# Editing a minibinder against ribosomal silencing factor RsfS

The target is ribosomal silencing factor RsfS from an Armatimonadota bacterium.

Target sequence: MVRGANNLSHIGKEVVIVSAWELMLDICRIADDKRGRDIAVLDLSHLLPITDYFVIITCENPIHIQALVEELEQQVKERWGIITLREGEPESRWVILDCGDVIVHLFDEALRRYYDLEGLWGDAIIVKWENELARIGWSGNQLNRDDA

Starting binder: NEDDEEAEPAIDRMLALLRFLFRRIVRRYSDASEEEEERRVDEGLDAAEAFIRRAIEEHGLDPSIMISEAVQAFLEQQ

Folding the sequences together gives this model.
Amino acid sequence: MVRGANNLSHIGKEVVIVSAWELMLDICRIADDKRGRDIAVLDLSHLLPITDYFVIITCENPIHIQALVEELEQQVKERWGIITLREGEPESRWVILDCGDVIVHLFDEALRRYYDLEGLWGDAIIVKWENELARIGWSGNQLNRDDA
Amino acid sequence: NEDDEEAEPAIDRMLALLRFLFRRIVRRYSDASEEEEERRVDEGLDAAEAFIRRAIEEHGLDPSIMISEAVQAFLEQQ
């Protein structure tokens, strides 16, 4: 949670500004905790005016998609105060969770490969979210964390 | 043609993503009913498809630029 940034208000309270970067990293942590696979982050802030990051996650099946999206909705609301909007049904194998400055895409493996969102923006900046979380002491479920 | 075959899947993928982005824009910038939202999104997608197909013919396939320009044009109409 980012506090006091940009001096939006000084009367009686600190202004809490949601940092898109920190929100994105927390979403990646939650997704990893819930066994999301191949978590990828695209920085689109220089390409799209309406959001900053896509977080793209492979889930095993519709039950996994449902469980992960519910966990994300709950924790993003509780930790960040953001009411999220869900689009798509788990049985459609592509669910989108709109967290404002971060858009989360939950796919099964086959549909992720078909839509290839990463290929649509070949010039998007790829965020090495694991390295950033490891730098602050996070130990995830990924096997290859040496370059933190 | 072979070029058309390669471009059609790219157009399909761009439009699927644009449907979500346009729906998000309508929701954020208006109090449209669900029915009005769907109409605005459908009309936006028709315009975006026409733009994308013309841009491919004139400049080649560049999804990053095409998506960005389609989003900007739709946003300005809201």
């Amino acid at each position: 949670m980012v506090r006091g940034a940009n001096n939006l208000s000084h009367i009686g309270k600190e202004v809490v500004i949601v940092s898109a970067w920190e929100l994105m990293l927390d979403i990646c942590r939650i997704a990893d905790d819930k066994r999301g696979r191949d978590i990828a982050v695209l920085d689109l802030s220089h390409l799209l005016p309406i959001t900053d990051y896509f977080v793209i996650i492979t889930c095993e099946n519709p039950i996994h998609i449902q469980a992960l999206v519910e966990e994300l909705e709950q924790q993003v609301k509780e930790r960040w105060g953001i009411i999220t909007l869900r689009e798509g049904e788990p049985e459609s194998r592509w669910v989108i969770l709109d967290c404002g400055d971060v858009i989360v895409h939950l796919f099964d493996e086959a549909l992720r490969r078909y839509y290839d969102l990463e290929g649509l923006w070949g010039d998007a900046i790829i965020v090495k979210w694991e390295n950033e979380l490891a730098r602050i002491g996070w130990s995830g479920n990924q096997l290859n964390r040496d370059d933190a | 043609n072979e070029d058309d075959e390669e471009a059609e899947p790219a157009i399909d993928r761009m439009l699927a993503l644009l449907r979500f982005l346009f729906r998000r824009i309508v929701r954020r910038y208006s109090d449209a009913s669900e029915e009005e939202e769907e109409r605005r999104v459908d009309e936006g997608l028709d315009a975006a498809e026409a733009f994308i197909r013309r841009a491919i013919e004139e400049h080649g396939l560049d999804p990053s630029i095409m998506i960005s320009e389609a989003v900007q044009a739709f946003l300005e109409q809201q």

All structures and binding effects here are computed, and only experiments could confirm them.

## F20→L + I25→M + P63→A + Q72→F

In binder helix 1, F20 packs against target E87, I96 and I103, and I25 against target I50. In helix 3, P63 meets target L120 and Q72 grazes target P49.

This mutant's predicted engagement with the target fades relative to the starting design, which remains the baseline. M25 and A63 keep their partners and F72 rests on P49, but L20 trades E87 and I103 for target W94. Losing the ring may matter, though simultaneous edits obscure the cause.

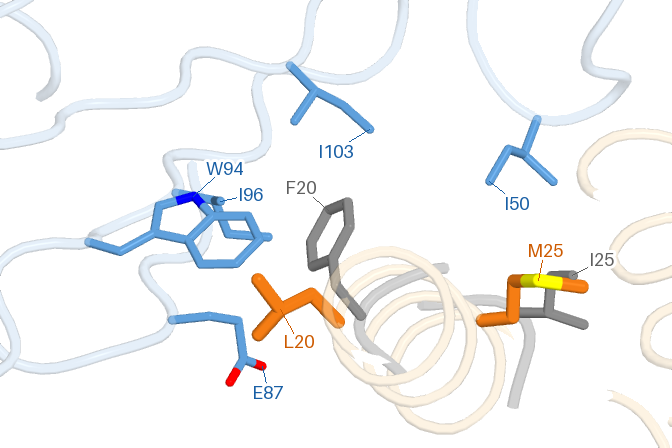
F20→L and I25→M near target I50, E87, W94, I96 and I103, with old side chains gray, new ones orange and target residues blue. Dashes in these pictures mark polar contacts in a single prediction; the description keeps to bonds found in a majority of the models.

## I67→Q

Binder I67, in helix 3, lies against target L120 and W121.

For predicted binding, I67→Q is beneficial, and it joins the baseline. Q67 still packs on W121 and now hydrogen-bonds to the L120 backbone. Binder S64 gains bonds to the target backbone at L120 and G122, although binder D12 loses its bond to target Y114. An amide probably suits this loop edge because it can satisfy exposed backbone groups, which isoleucine cannot.

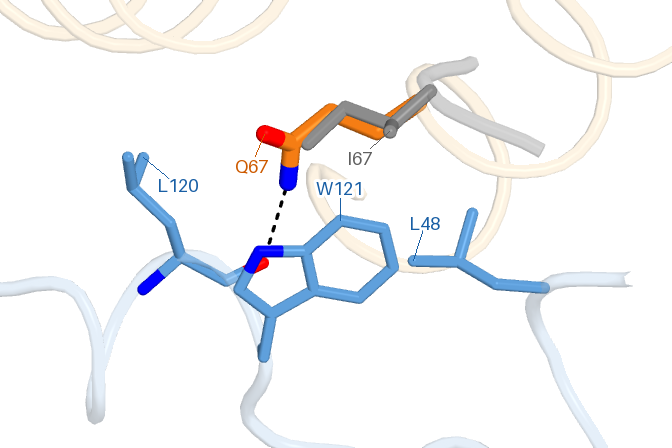
I67→Q beside target L48, L120 and W121.

## R28→D

Binder R28, in helix 1, only brushes target D98 and G100.

R28→D is a large predicted regression from the baseline. No reliable bound arrangement emerges. Repulsion from D98 is conceivable, but such faint original contacts do not explain so large an effect.

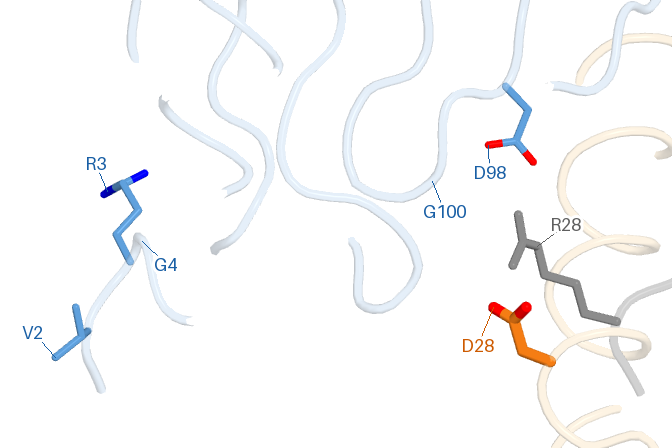
R28→D with target V2, R3, G4, D98 and G100.

## S64→T

Binder S64, in helix 3, hydrogen-bonds to the target backbone at L120, G122 and D123, and packs against W121 and D123.

The computed outcome is essentially flat, so serine stays. T64 adds packing on target L47 and loses the D123 bond. Keeping the hydroxyl probably preserves the main interactions.

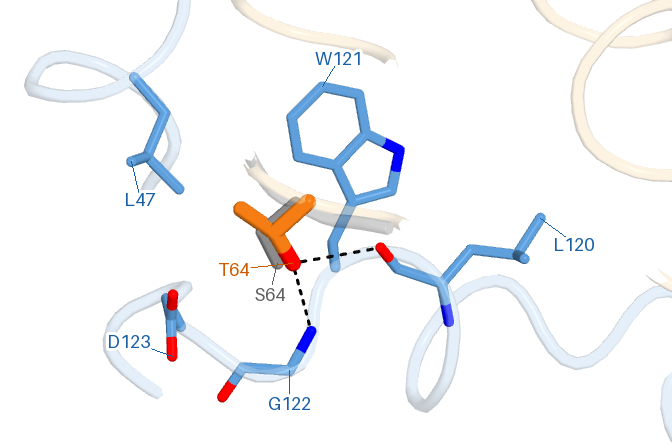
S64→T among target L47, L120, W121, G122 and D123.

## R24→Y + I25→V + Q67→E + V71→N

Binder R24, in helix 1, forms a salt bridge with target D98, packs on I103 and bonds to the I50 and G100 backbone. Binder I25 touches target I50, Q67 holds L120 and W121, and V71, in helix 3, meets L48.

What these edits produce is much weaker predicted binding, with no dependable placement on the target. They remove a positive charge, a hydrogen-bond donor and nonpolar surface together, so none can be singled out.

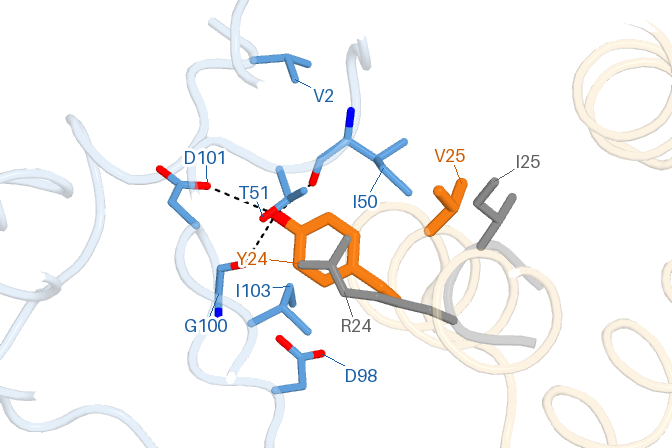
R24→Y and I25→V near target I50, D98, G100 and I103.

## Y29→V

Binder Y29, in helix 1, has no lasting target contact.

Predicted engagement remains about steady, and the baseline is unchanged. Valine makes no lasting contact either, suggesting that the interface does not need this ring.

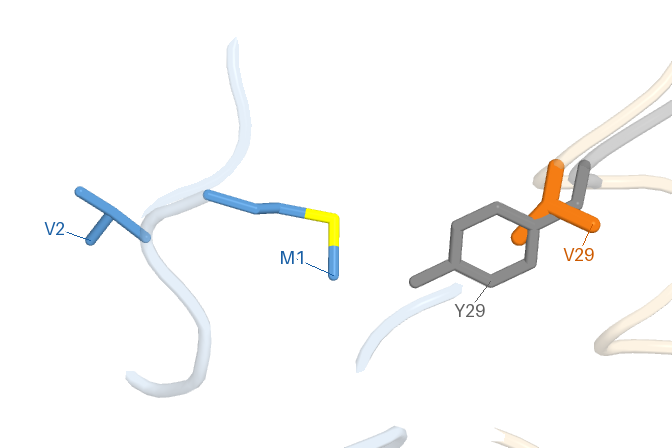
Y29→V with target M1 and V2.

## A55→E

Binder A55 sits in helix 2, away from the target.

For predicted binding, A55→E is inconsequential and is not kept. The glutamate also finds no partner, so its charge is probably too remote to matter.

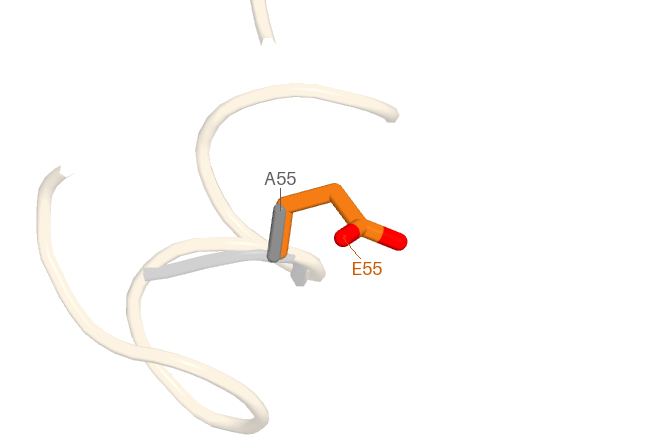
A55→E, with no target residue close enough to draw.

## F20→I

Binder F20 spans E87, I96 and I103 on the target's strands.

F20→I is a predicted regression from the baseline. Like leucine earlier, isoleucine touches W94 and I96 but misses E87 and I103. This isolated edit suggests that a broad ring covers the surface better than a smaller, branched side chain.

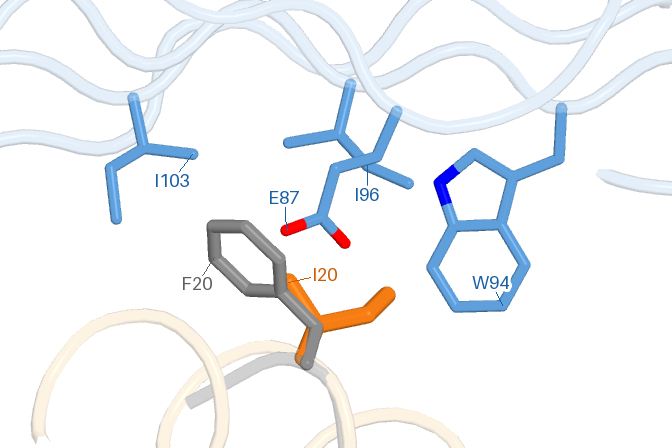
F20→I facing target E87, W94, I96 and I103.

## I25→T

Binder I25 packs against I50 in a target loop.

The computed outcome is strongly negative for binding. T25 scarcely reaches I50, and binder L21 loses its contact there too. New contacts from binder M14 and M66 to target L120 do not compensate. Threonine is probably too small and polar to sustain the hydrophobic cluster around I50.

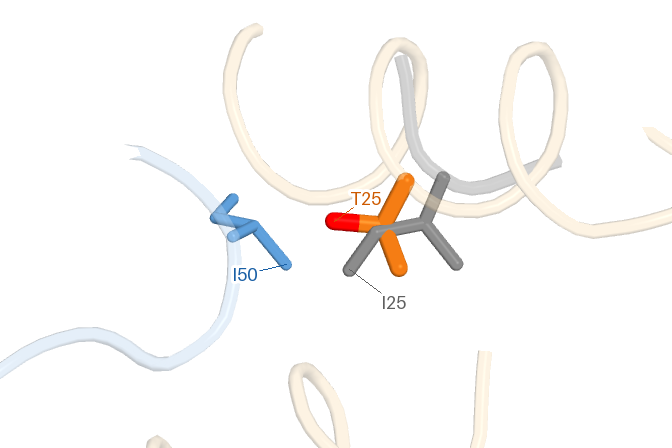
I25→T beside target I50.

## P63→A

Binder P63, early in helix 3, rests on target L120.

What P63→A produces is nearly unaltered predicted binding, and proline stays. Alanine keeps the contact, so a small nonpolar group seems sufficient. This edit alone would not account for the first mutant's decline.

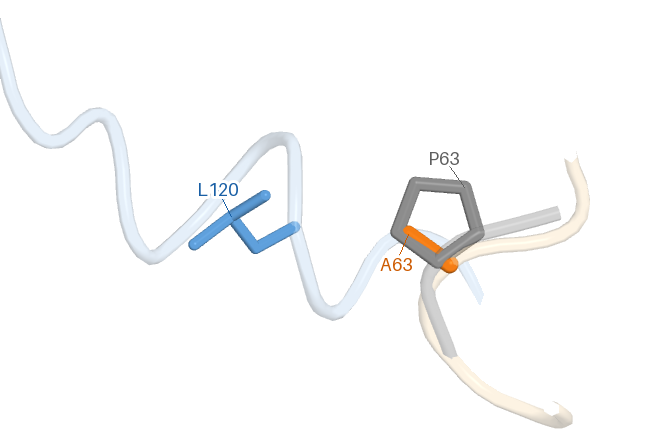
P63→A beside target L120.

## R24→K + D62→N + I65→K + S68→T

Binder R24 pairs with target D98, while binder D62, in a loop, sits near the like-charged target D123. In helix 3, I65 grazes D123 and S68 bonds to the target L47 backbone.

Predicted engagement intensifies, and all four edits join Q67 in the baseline. K24 keeps the salt bridge and the G100 backbone bond, and packs on target I50 instead of bonding to it. T68 preserves the L47 bond, N62 barely meets D123, and K65 has no stable partner. Binder L21 also gains target L48, and the D12 bond to target Y114 returns. Relieving repulsion at position 62 plausibly helps, but no edit is isolated.

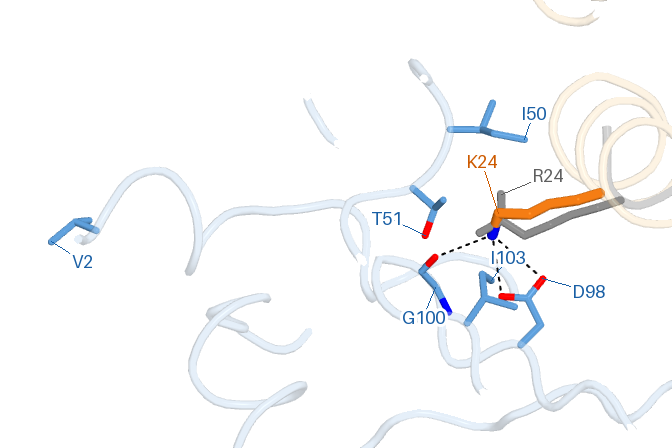
R24→K near target I50, D98, G100 and I103.

## S64→T on the updated baseline

Binder S64 still bonds to the target backbone at L120, G122 and D123.

For predicted binding, S64→T makes little difference and is not kept. Threonine again gains L47 packing and loses the D123 bond, while binder T68 loses its bond to L47. The gains and losses may roughly cancel.

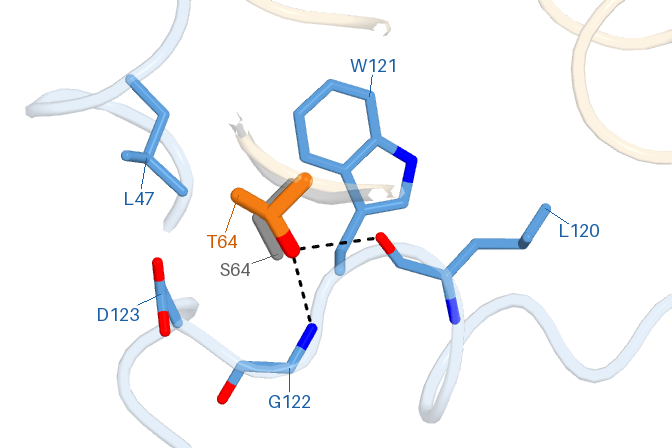
S64→T among target L47 and the L120–D123 segment.

## A16→E + L17→F + I25→R + R28→P

Along binder helix 1, A16 packs on target W94 and Y115, L17 on F54 and W121, and I25 on I50. Binder R28 skims P49 and I50.

This mutant is a large predicted regression from the baseline, and no credible complex emerges. Charges at nonpolar contacts, crowding at position 17 and a helix-disrupting proline could each contribute.

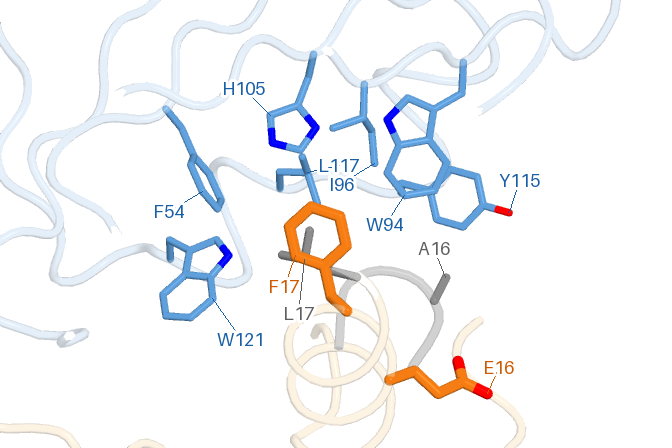
L17→F and A16→E near target F54, W94, Y115 and W121.

## Q67→D

Binder Q67 bonds to the target L120 backbone and packs on W121.

The computed outcome is negative for binding. D67 keeps W121 but loses the bond, and binder S64 loses bonds to L120 and G122. Aspartate is shorter and cannot donate to a backbone carbonyl, which supports the idea that glutamine's reach and amide matter.

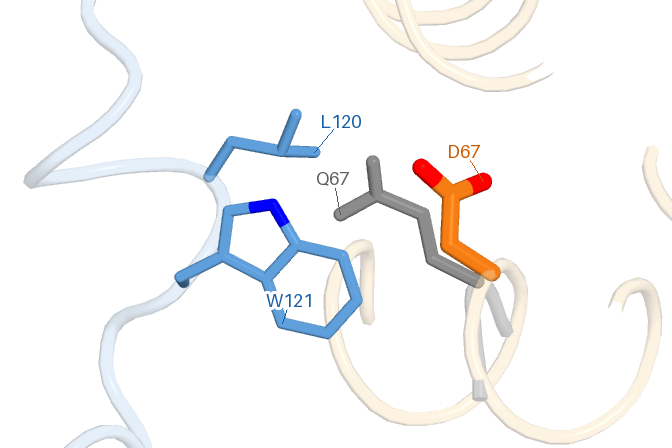
Q67→D beside target L120 and W121.

## R28→D on the updated baseline

Binder R28 now lightly touches target P49 and I50.

What R28→D produces here is almost unaltered predicted binding, and arginine stays. D28 sits near the like-charged target D98, and binder L21 loses L48. The contacts do not explain why the same edit cost so much earlier; its effect may depend on the surrounding sequence.

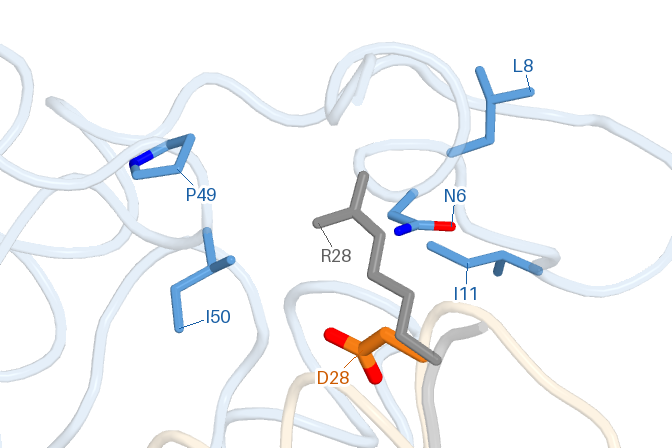
R28→D with target N6, L8, I11, P49 and I50.

## A16→W + L21→I + R27→K + R28→F

In binder helix 1, A16 meets target W94 and Y115, L21 meets L48 and I50, R27 forms a salt bridge with E87, and R28 skims P49 and I50.

Predicted engagement fades sharply. W16 keeps the same partners, but I21 loses L48, K27 trades the salt bridge for packing on target L85, and F28 makes no lasting contact. Those losses or tryptophan's bulk could be responsible.

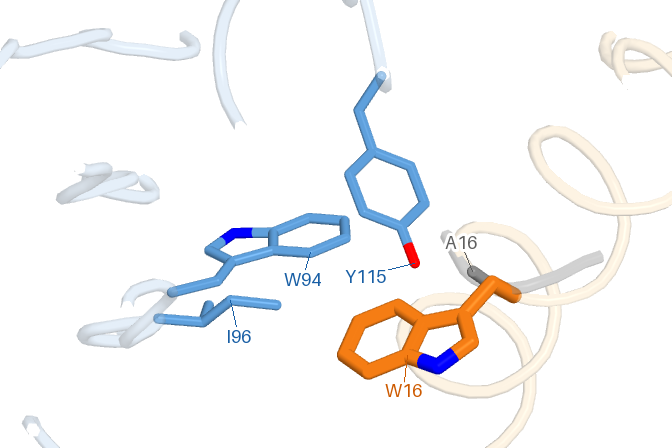
A16→W against target W94, I96 and Y115.

## M14→Q + F20→I + R23→D + K24→R

Also in helix 1, binder M14 grazes target L120, F20 covers E87, I96, D98 and I103, and R23 and K24 form salt bridges with E87 and D98 respectively.

For predicted binding, this combination is very harmful, leaving no trustworthy bound structure. F20→I already hurt alone, and D23 could repel E87. Arginine at 24 served in earlier baselines, making it a less likely cause.

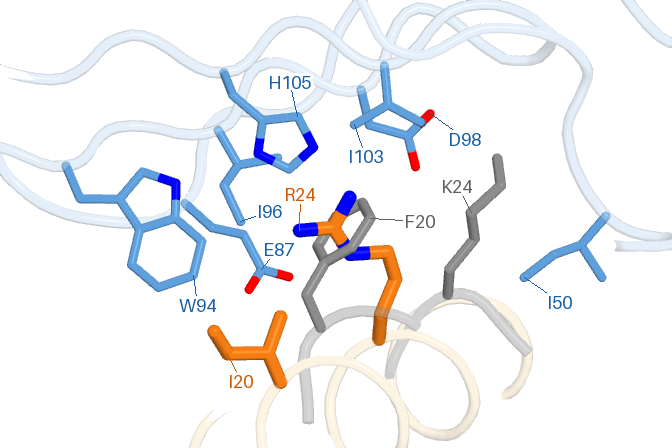
K24→R and F20→I, laid onto the baseline's pose, near target I50, E87, I96, D98 and I103.

## The final design

The best design carries I67→Q + R24→K + D62→N + I65→K + S68→T. It is predicted to bind better than the start, with a confidently modelled interface.

Final binder: NEDDEEAEPAIDRMLALLRFLFRKIVRRYSDASEEEEERRVDEGLDAAEAFIRRAIEEHGLNPSKMQTEAVQAFLEQQ

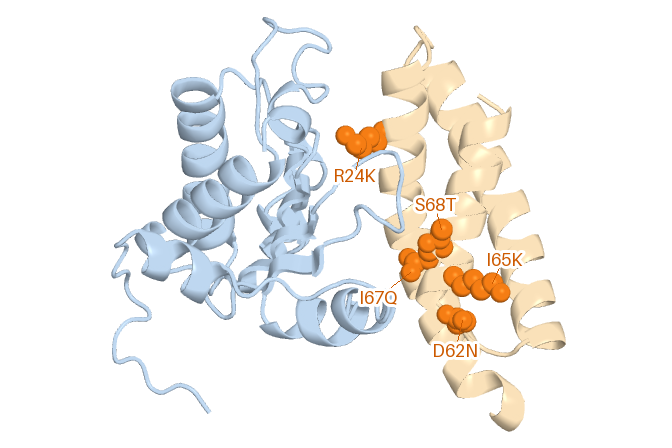
The final complex, with the target pale blue, the binder pale orange and side chains that differ from the start as orange spheres.

## What RsfS wants from a binder

In binder helix 1, the predictions favor an aromatic ring at 20 over target I96 and I103, and a sizeable nonpolar side chain at 25 against target I50. The best design also keeps small A16, hydrophobic L17 and L21, and positive charges at 23, 24 and 27 facing target E87 and D98, although these were changed only in groups.

In helix 3, they favor glutamine at 67 and serine or threonine at 64 to bond with the backbone of the target's L120–G122 segment. A hydroxyl at 68 accompanies a bond to target L47, and neutral N62 may ease repulsion from target D123. Binder positions 29, 55 and 63 tolerate the substitutions tried.

The predictions argue against smaller branched residues at 20, threonine at 25 and aspartate at 67. Acidic residues facing target E87 or D98 deserve caution, though aspartate at 28 is costly on one baseline and tolerated on another.